Designing an antibody against a Lentisphaerota cysteine hydrolase

The binder covers a surface of this cysteine hydrolase that is made mostly of loops, with a little helix and strand. Every structure and binding outcome described here is computed by a prediction model rather than measured.

Target sequence: MKTALIVIDYINDIVHKDGKIPSCAEYVETNGIIKNLNCALENAREKGYLVIHVRVTFDKKYTAAGNVSPVFTKAREKNALEEGRWGTMFHEDVKVLQEEIIVSKHRISAFYNTDLEVYLRANRIERILIAGVSTNMAVELTVREAHDRDYFVEIIEDACASYNKEMHAFSIKVLSNIAKITDSGKI

Starting antibody Fv: VH: EVQLVQSGAEVKKPGDSLKISCKGSGYDFTKSYIGWVRQKPGKGLEWMGIIIIKNSNTRYSPSSLGQVSISVDKSISTAYLQWSSLKASDTAMYYCARGPEPTRETSGYSPFDYWGQGTLVTVSS VL: QSVLTQPPSVSAAPGQKVTISCSGSNSNSGFYLLSWYQQLPETAPKLLIYENDKRPSGIPDRFSGSKSGTSATLGITGLQTGDEADYYCGTLYGYTIPYVFGTGTKVTVL

Modelled complex:
Amino acid sequence: MKTALIVIDYINDIVHKDGKIPSCAEYVETNGIIKNLNCALENAREKGYLVIHVRVTFDKKYTAAGNVSPVFTKAREKNALEEGRWGTMFHEDVKVLQEEIIVSKHRISAFYNTDLEVYLRANRIERILIAGVSTNMAVELTVREAHDRDYFVEIIEDACASYNKEMHAFSIKVLSNIAKITDSGKI
Amino acid sequence: EVQLVQSGAEVKKPGDSLKISCKGSGYDFTKSYIGWVRQKPGKGLEWMGIIIIKNSNTRYSPSSLGQVSISVDKSISTAYLQWSSLKASDTAMYYCARGPEPTRETSGYSPFDYWGQGTLVTVSS
Amino acid sequence: QSVLTQPPSVSAAPGQKVTISCSGSNSNSGFYLLSWYQQLPETAPKLLIYENDKRPSGIPDRFSGSKSGTSATLGITGLQTGDEADYYCGTLYGYTIPYVFGTGTKVTVL
């Protein structure tokens, strides 16, 4: 099967201790999540899988954030997720290769109004491996949308993180009904 | 005093390999990045690529990708620019320049705040 | 794609003011915060302005930067013969957006 690895929101504002909305930073650091992600990335590259990095960004005026979302309102109030700033750079420990695809999104799902599906369909991708943060938000919504688009979906559980282990575990339990659960060592 | 000292001028022939160096001193080399900038005779500055010293991650301009290699030896605070096979069109002045690694307190845009003296590479038959 | 365009040359008499524009081909993040570099004849470039309008220590205040929309400007007041040089704008953003220098502007003191 033609396979892609999608890596969601490993950006400083979310996963770095100094980020402006570092909701996953403690989990990521204490559980070695980036090490596991880099393992999955290395294995995917060795197998010739398409690697896509996704990040949530807004312009300086937050035009796309709107006024109805609590999470995007908080991002605007904290000046978080601004494109062109350190907060939307990938975490320094994540090994992003120059030729790998970068997709910017402005909502929780990696699919919603982005070029992600263009890249997936143009490369005739049938199976999607998903890693990212947070497990219960961006990962979960992206998995659900991939399922409803008839992709074979696998979640690299040890390369996902949430606010805490309870939210992570619950999301994985729910998503196991629609996706295979795997880990970085099995990629 | 922050200094970047580059290796000396080179006269080479097409097809030769070459590795030029840039040694940093007077600052914490590992909390910075090194960029390489080319200036062909009579032309402007052309960014070639960058290396983040802490993790050795590199990024190249489209024209440099696959044409040169940027590397670092942290133990001697030295960055390198390397060709496997020089062309006559590689005749240029090559500068290294540094900047602080981006942090929360800086923008994602960092200046080249200190520059080496340049290494003239002449490639002719 | 990302091109920072500058006028090829400007000139003025000693004591006068010159301005040098820098504009991006798209108004994206690659033009968000700019630096300016001075290159005197046969020397390495020197940082003159960073983050649109900030001067490093040792740069006289007759050099100023500003940005309005998609256009940035370097101003040099009290022009001196020693200011005759090439001037470049440019930015560098982490790993993800390719960065280029501007096309360069030669300042001639008449």

H: and L: mark the binder's heavy and light chains, and target residues have no prefix. Numbering is sequential along each chain rather than by an antibody scheme. Each round mutates the running best, initially the starting design, which has no reliable placement on the target. Mutations carry forward only when the variant improves on the running best.

Round 1. Does binding go up, down or stay flat with H:T103→V and H:G108→A in CDR-H3, plus L:G94→T in CDR-L3? Prediction: Down. The variant also lacks a reliable placement, so contacts cannot explain the loss, and no single mutation can be blamed.

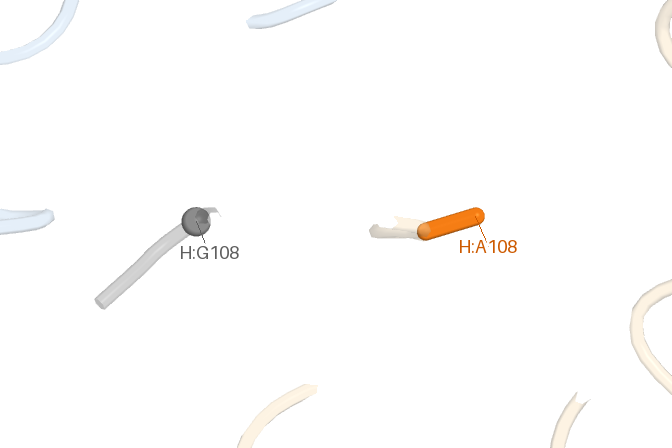
H:G108→A, with the old binder laid onto the new pose, old side chain gray and new orange; target residues, blue in close-ups, are too distant to draw. Each close-up shows one of several predicted models, with close polar atoms joined by dashes; only those that persist from model to model count as bonds in the text.

Round 2. Where does L:Y93→N, which trades a CDR-L3 aromatic ring for a small amide, land relative to the running best? Prediction: Below it. Neither design docks convincingly, leaving the cause open.

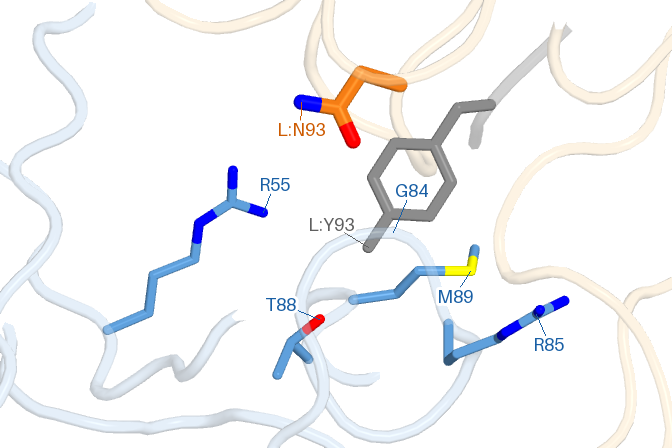
L:Y93→N, with target R55, G84, R85, T88 and M89.

Round 3. How would binding shift with H:K54→R in CDR-H2, L:G30→K in CDR-L1 and L:Y93→V in CDR-L3? Prediction: It would probably not shift. H:R54 lies against E92 and forms salt bridges with E92 and D93, while neither new light-chain residue holds a steady contact. Despite the matched charges, the starting design remains the running best.

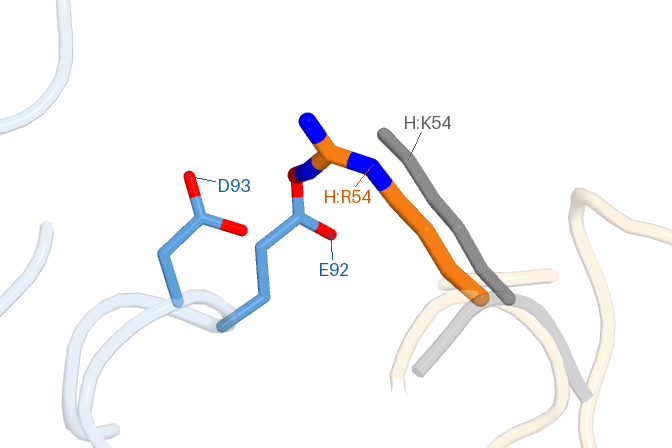
H:K54→R, with target E92 and D93.

Round 4. Assume H:N57→V in CDR-H2, H:Y109→V in CDR-H3 and L:L33→M in CDR-L1 are introduced. Does binding drop? Prediction: Yes, it is expected to drop. With no trustworthy pose, the loss has no structural explanation.

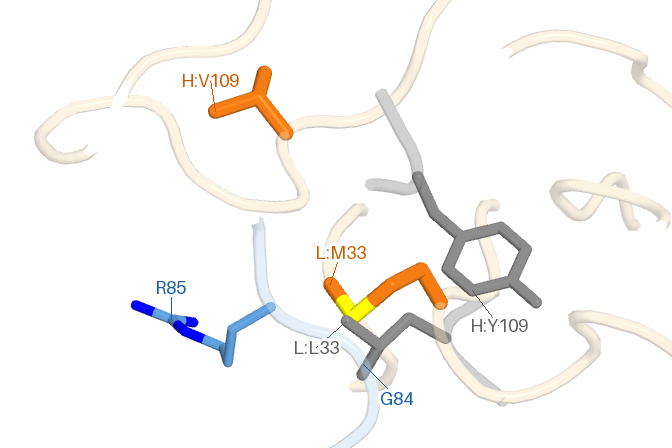
L:L33→M and H:Y109→V, with the old binder laid onto the new pose and target G84 and R85 drawn.

Round 5. Up, down or flat: how does H:R104→L, replacing a positive CDR-H3 side chain with a hydrophobic one, affect binding? Prediction: Down. Arginine appears preferable here, though the placement is too uncertain to say why.

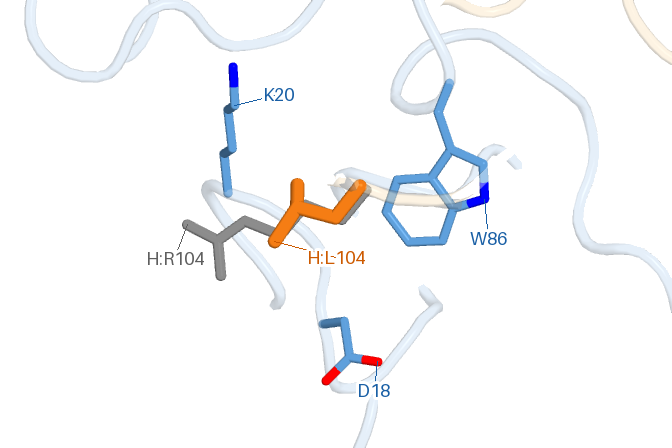
H:R104→L, with target D18, K20 and W86.

Round 6. Where does L:Y95→E, at a CDR-L3 position with no established contacts, land against the running best? Prediction: Above it. The binder now has a defined pose, in which L:E95 forms a salt bridge with R55, rests against M89 and F90, and hydrogen-bonds to the F90 backbone. Pairing a carboxylate with the target's arginine probably anchors the loop in a way tyrosine cannot. The mutation carries forward.

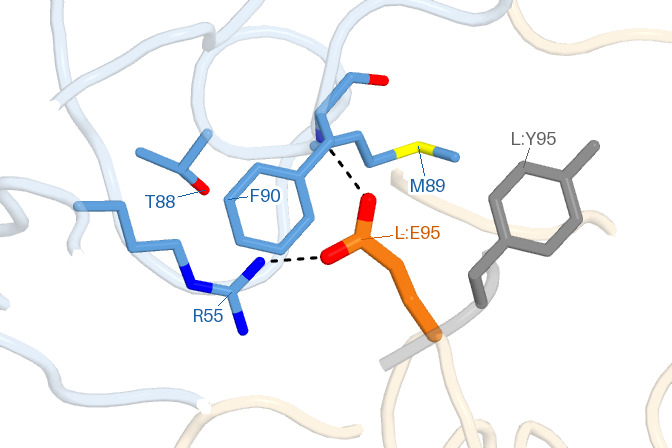
L:Y95→E, with target R55, T88, M89 and F90.

Round 7. How would binding shift with H:G108→K, where the CDR-H3 glycine grazes W86 and M89? Prediction: It would likely weaken. The pose becomes uncertain. A long side chain may crowd this spot, or the loop may need glycine's backbone freedom.

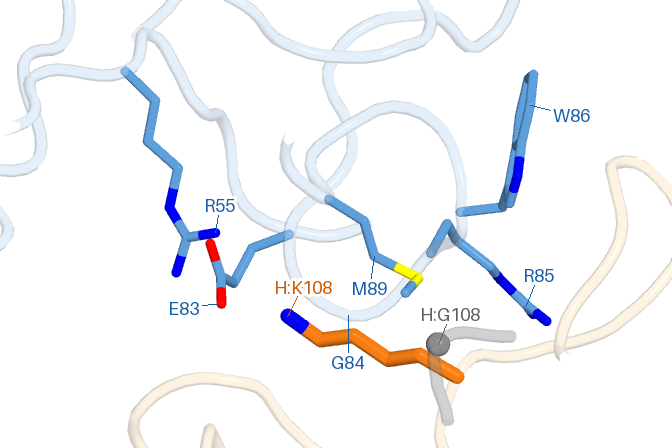
H:G108→K, with target R55, E83, G84, R85, W86 and M89.

Round 8. Suppose H:R104→I replaces the CDR-H3 arginine that lies against W86. Does binding drop? Prediction: Yes, it is expected to fall sharply. The binder loses its defined placement. Arginine's flat, charged tip suits a tryptophan ring, and the shorter, branched isoleucine probably cannot reproduce that contact.

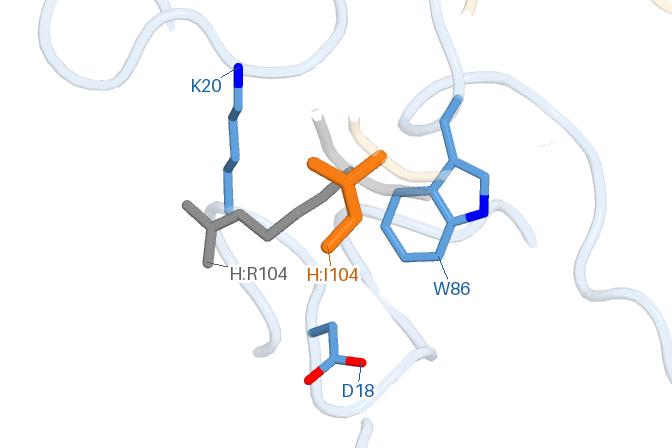
H:R104→I, with target D18, K20 and W86.

Round 9. Up, down or flat: what does H:R104→L do now that the arginine has W86 as a modelled partner? Prediction: Far down. Again no dependable pose emerges. Both leucine and isoleucine fall short, suggesting that hydrophobic bulk cannot replace arginine's reach or charge.

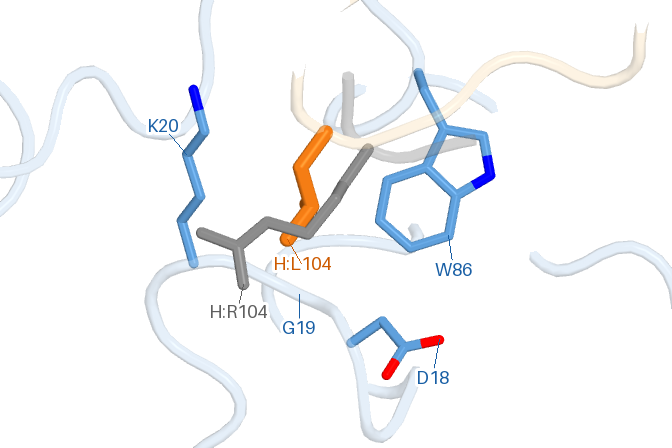
H:R104→L, with target D18, G19, K20 and W86.

Round 10. In CDR-H2, H:R59 hydrogen-bonds to the V96 backbone and leans on Q98. Where does H:R59→A land relative to the running best? Prediction: Below it. The docking becomes unreliable, plausibly because alanine's methyl group can neither reach as far nor donate that hydrogen bond.

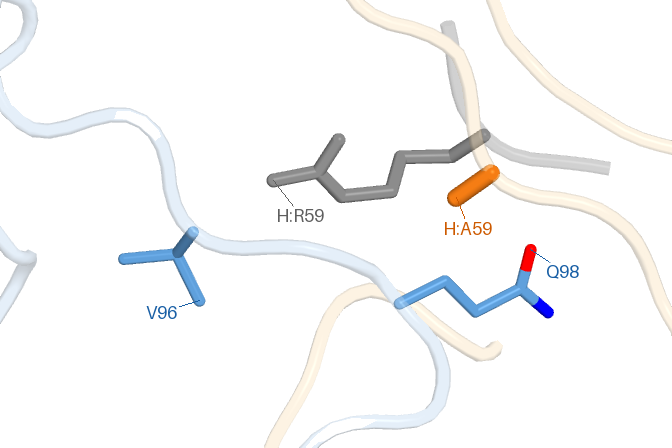
H:R59→A, with target V96 and Q98.

Round 11. How would binding shift with H:Y109→D and L:S29→T, where the CDR-H3 tyrosine sits against M89 and the CDR-L1 serine brushes E83? Prediction: It would likely weaken greatly. The variant cannot be placed with confidence. Swapping an aromatic ring for a charge beside methionine is a plausible cause, but the mutations are not tested separately.

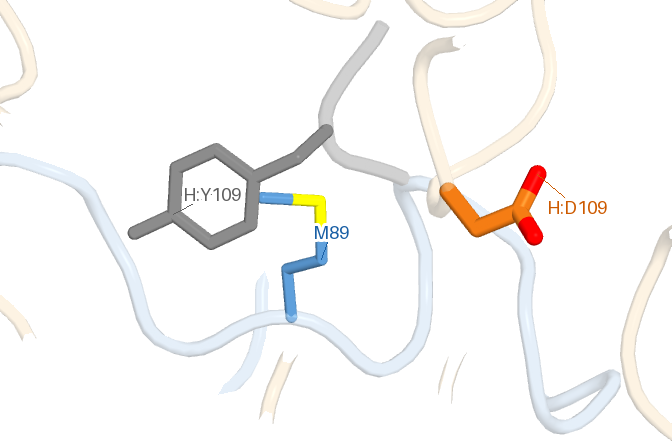
H:Y109→D, with target M89.

Round 12. Assume CDR-H3 takes on H:T103→S, H:S107→D and H:G108→D. Each original residue lightly touches W86, with H:S107 also skimming G84 and R85, and H:G108 skimming M89. Does binding drop? Prediction: Yes, it is expected to drop. No clear pose remains. Losing the glycine may be responsible, in line with round 7, though the combined result cannot establish that.

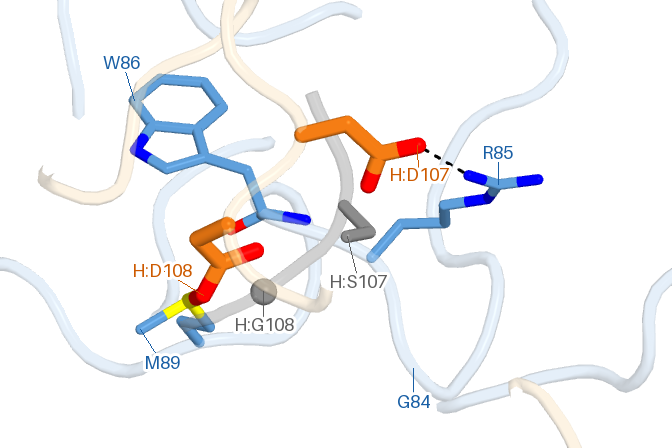
H:S107→D and H:G108→D, with target G84, R85, W86 and M89.

Round 13. H:E101 in CDR-H3 sits near the like-charged E92, while L:E95 engages R55, M89 and F90. Does binding go up, down or stay flat with H:E101→P and the reversal L:E95→Y? Prediction: Down. The proline makes no lasting contact. L:Y95 still meets M89, and L:Y32 gains contact with E83, but the R55 salt bridge and F90 contacts disappear. That loss probably outweighs any relief from charge repulsion, although proline may have its own cost.

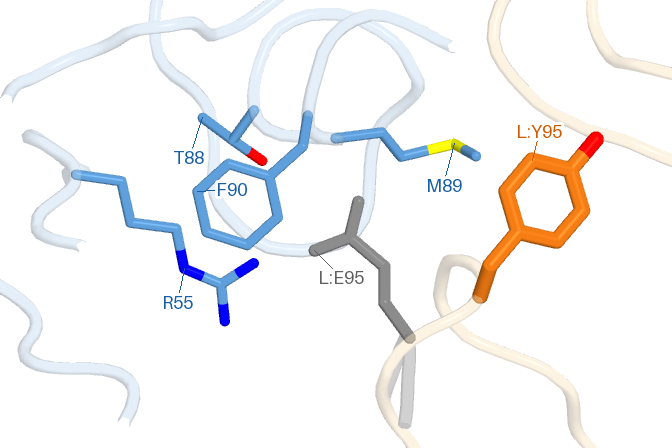
L:E95→Y, with target R55, T88, M89 and F90.

Round 14. H:N55 in CDR-H2 hydrogen-bonds to the E92 backbone, and H:S107 grazes G84, R85 and W86. Where does a variant with H:N55→T and H:S107→D land against the running best? Prediction: Far above it. H:T55 rests against E92 without the hydrogen bond. H:D107 lies along R85, forms a salt bridge with it, and hydrogen-bonds to the W86 backbone through both its side chain and its own backbone. The new charge pair is a likely contributor, though neither mutation is isolated. Aspartate here also appears in the losing round 12, so the accompanying mutations seem to matter. Both changes carry forward.

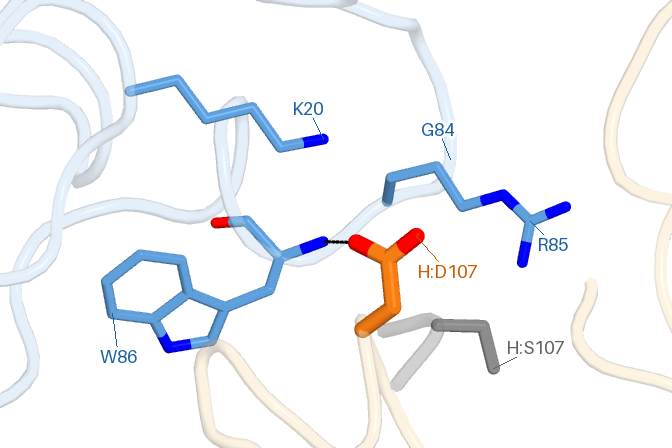
H:S107→D, with target K20, G84, R85 and W86.

Round 15. H:K54 lies against E92 in a salt bridge, H:E101 sits near that same acid, and H:T103 brushes W86. How would binding shift with H:K54→R, H:E101→R and H:T103→S? Prediction: It would probably strengthen. H:R54 pairs with both E92 and D93, and H:R101 settles against E92 in a salt bridge. H:S103 still only brushes W86, while H:R104 gains contact with D18. Turning repulsion into attraction at H:101 plausibly helps, but the credit belongs to the set, and all three carry forward.

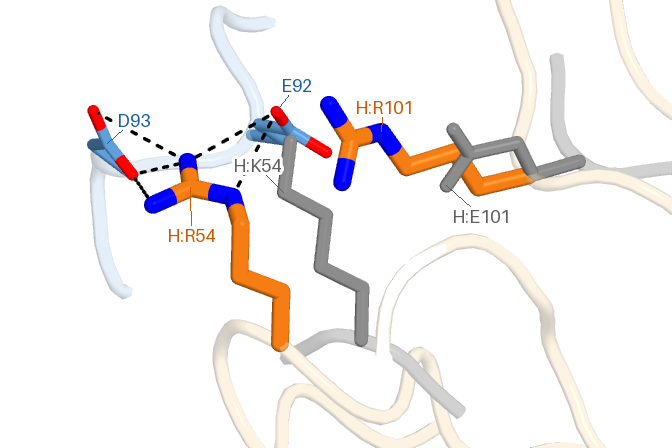
H:K54→R and H:E101→R, with target E92 and D93.

The round 15 design is the best overall, with a confidently modelled interface and predicted binding far better than the start. It carries H:K54→R, H:N55→T, H:E101→R, H:T103→S, H:S107→D and L:Y95→E.

Final design: VH: EVQLVQSGAEVKKPGDSLKISCKGSGYDFTKSYIGWVRQKPGKGLEWMGIIIIRTSNTRYSPSSLGQVSISVDKSISTAYLQWSSLKASDTAMYYCARGPRPSRETDGYSPFDYWGQGTLVTVSS VL: QSVLTQPPSVSAAPGQKVTISCSGSNSNSGFYLLSWYQQLPETAPKLLIYENDKRPSGIPDRFSGSKSGTSATLGITGLQTGDEADYYCGTLYGETIPYVFGTGTKVTVL

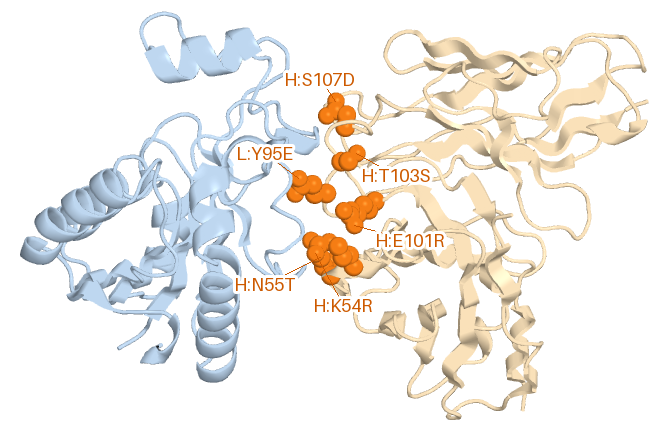
The whole final complex, with the target pale blue, the binder pale orange and side chains that differ from the start as orange spheres.

What does this target want from a binder? The predictions favor charges matched to each part of its surface. Acidic side chains suit its arginines: L:E95 pairs with R55, the only gain traced to a single mutation, and H:D107 pairs with R85. The acidic E92 and D93 patch favors arginines at H:54 and H:101, with H:T55 against E92 and H:N57 hydrogen-bonded to that residue's backbone.

They also favor keeping the long arginines H:R104, which ends up against D18, K20 and W86, and H:R59, which reaches the V96 backbone and Q98. The rings of H:P102 and H:Y109 cover the hydrophobic M89. L:Y32 meets G84, while framework residues H:Y60 and H:L65 extend the interface to Q98 and E99.

The predictions argue most strongly against leucine or isoleucine at H:104, and also against alanine at H:59, tyrosine at L:95 and lysine in place of H:G108. On the less direct evidence of combined mutations, they disfavor alanine or aspartate at H:108, aspartate at H:109, and an acid facing E92 from H:101.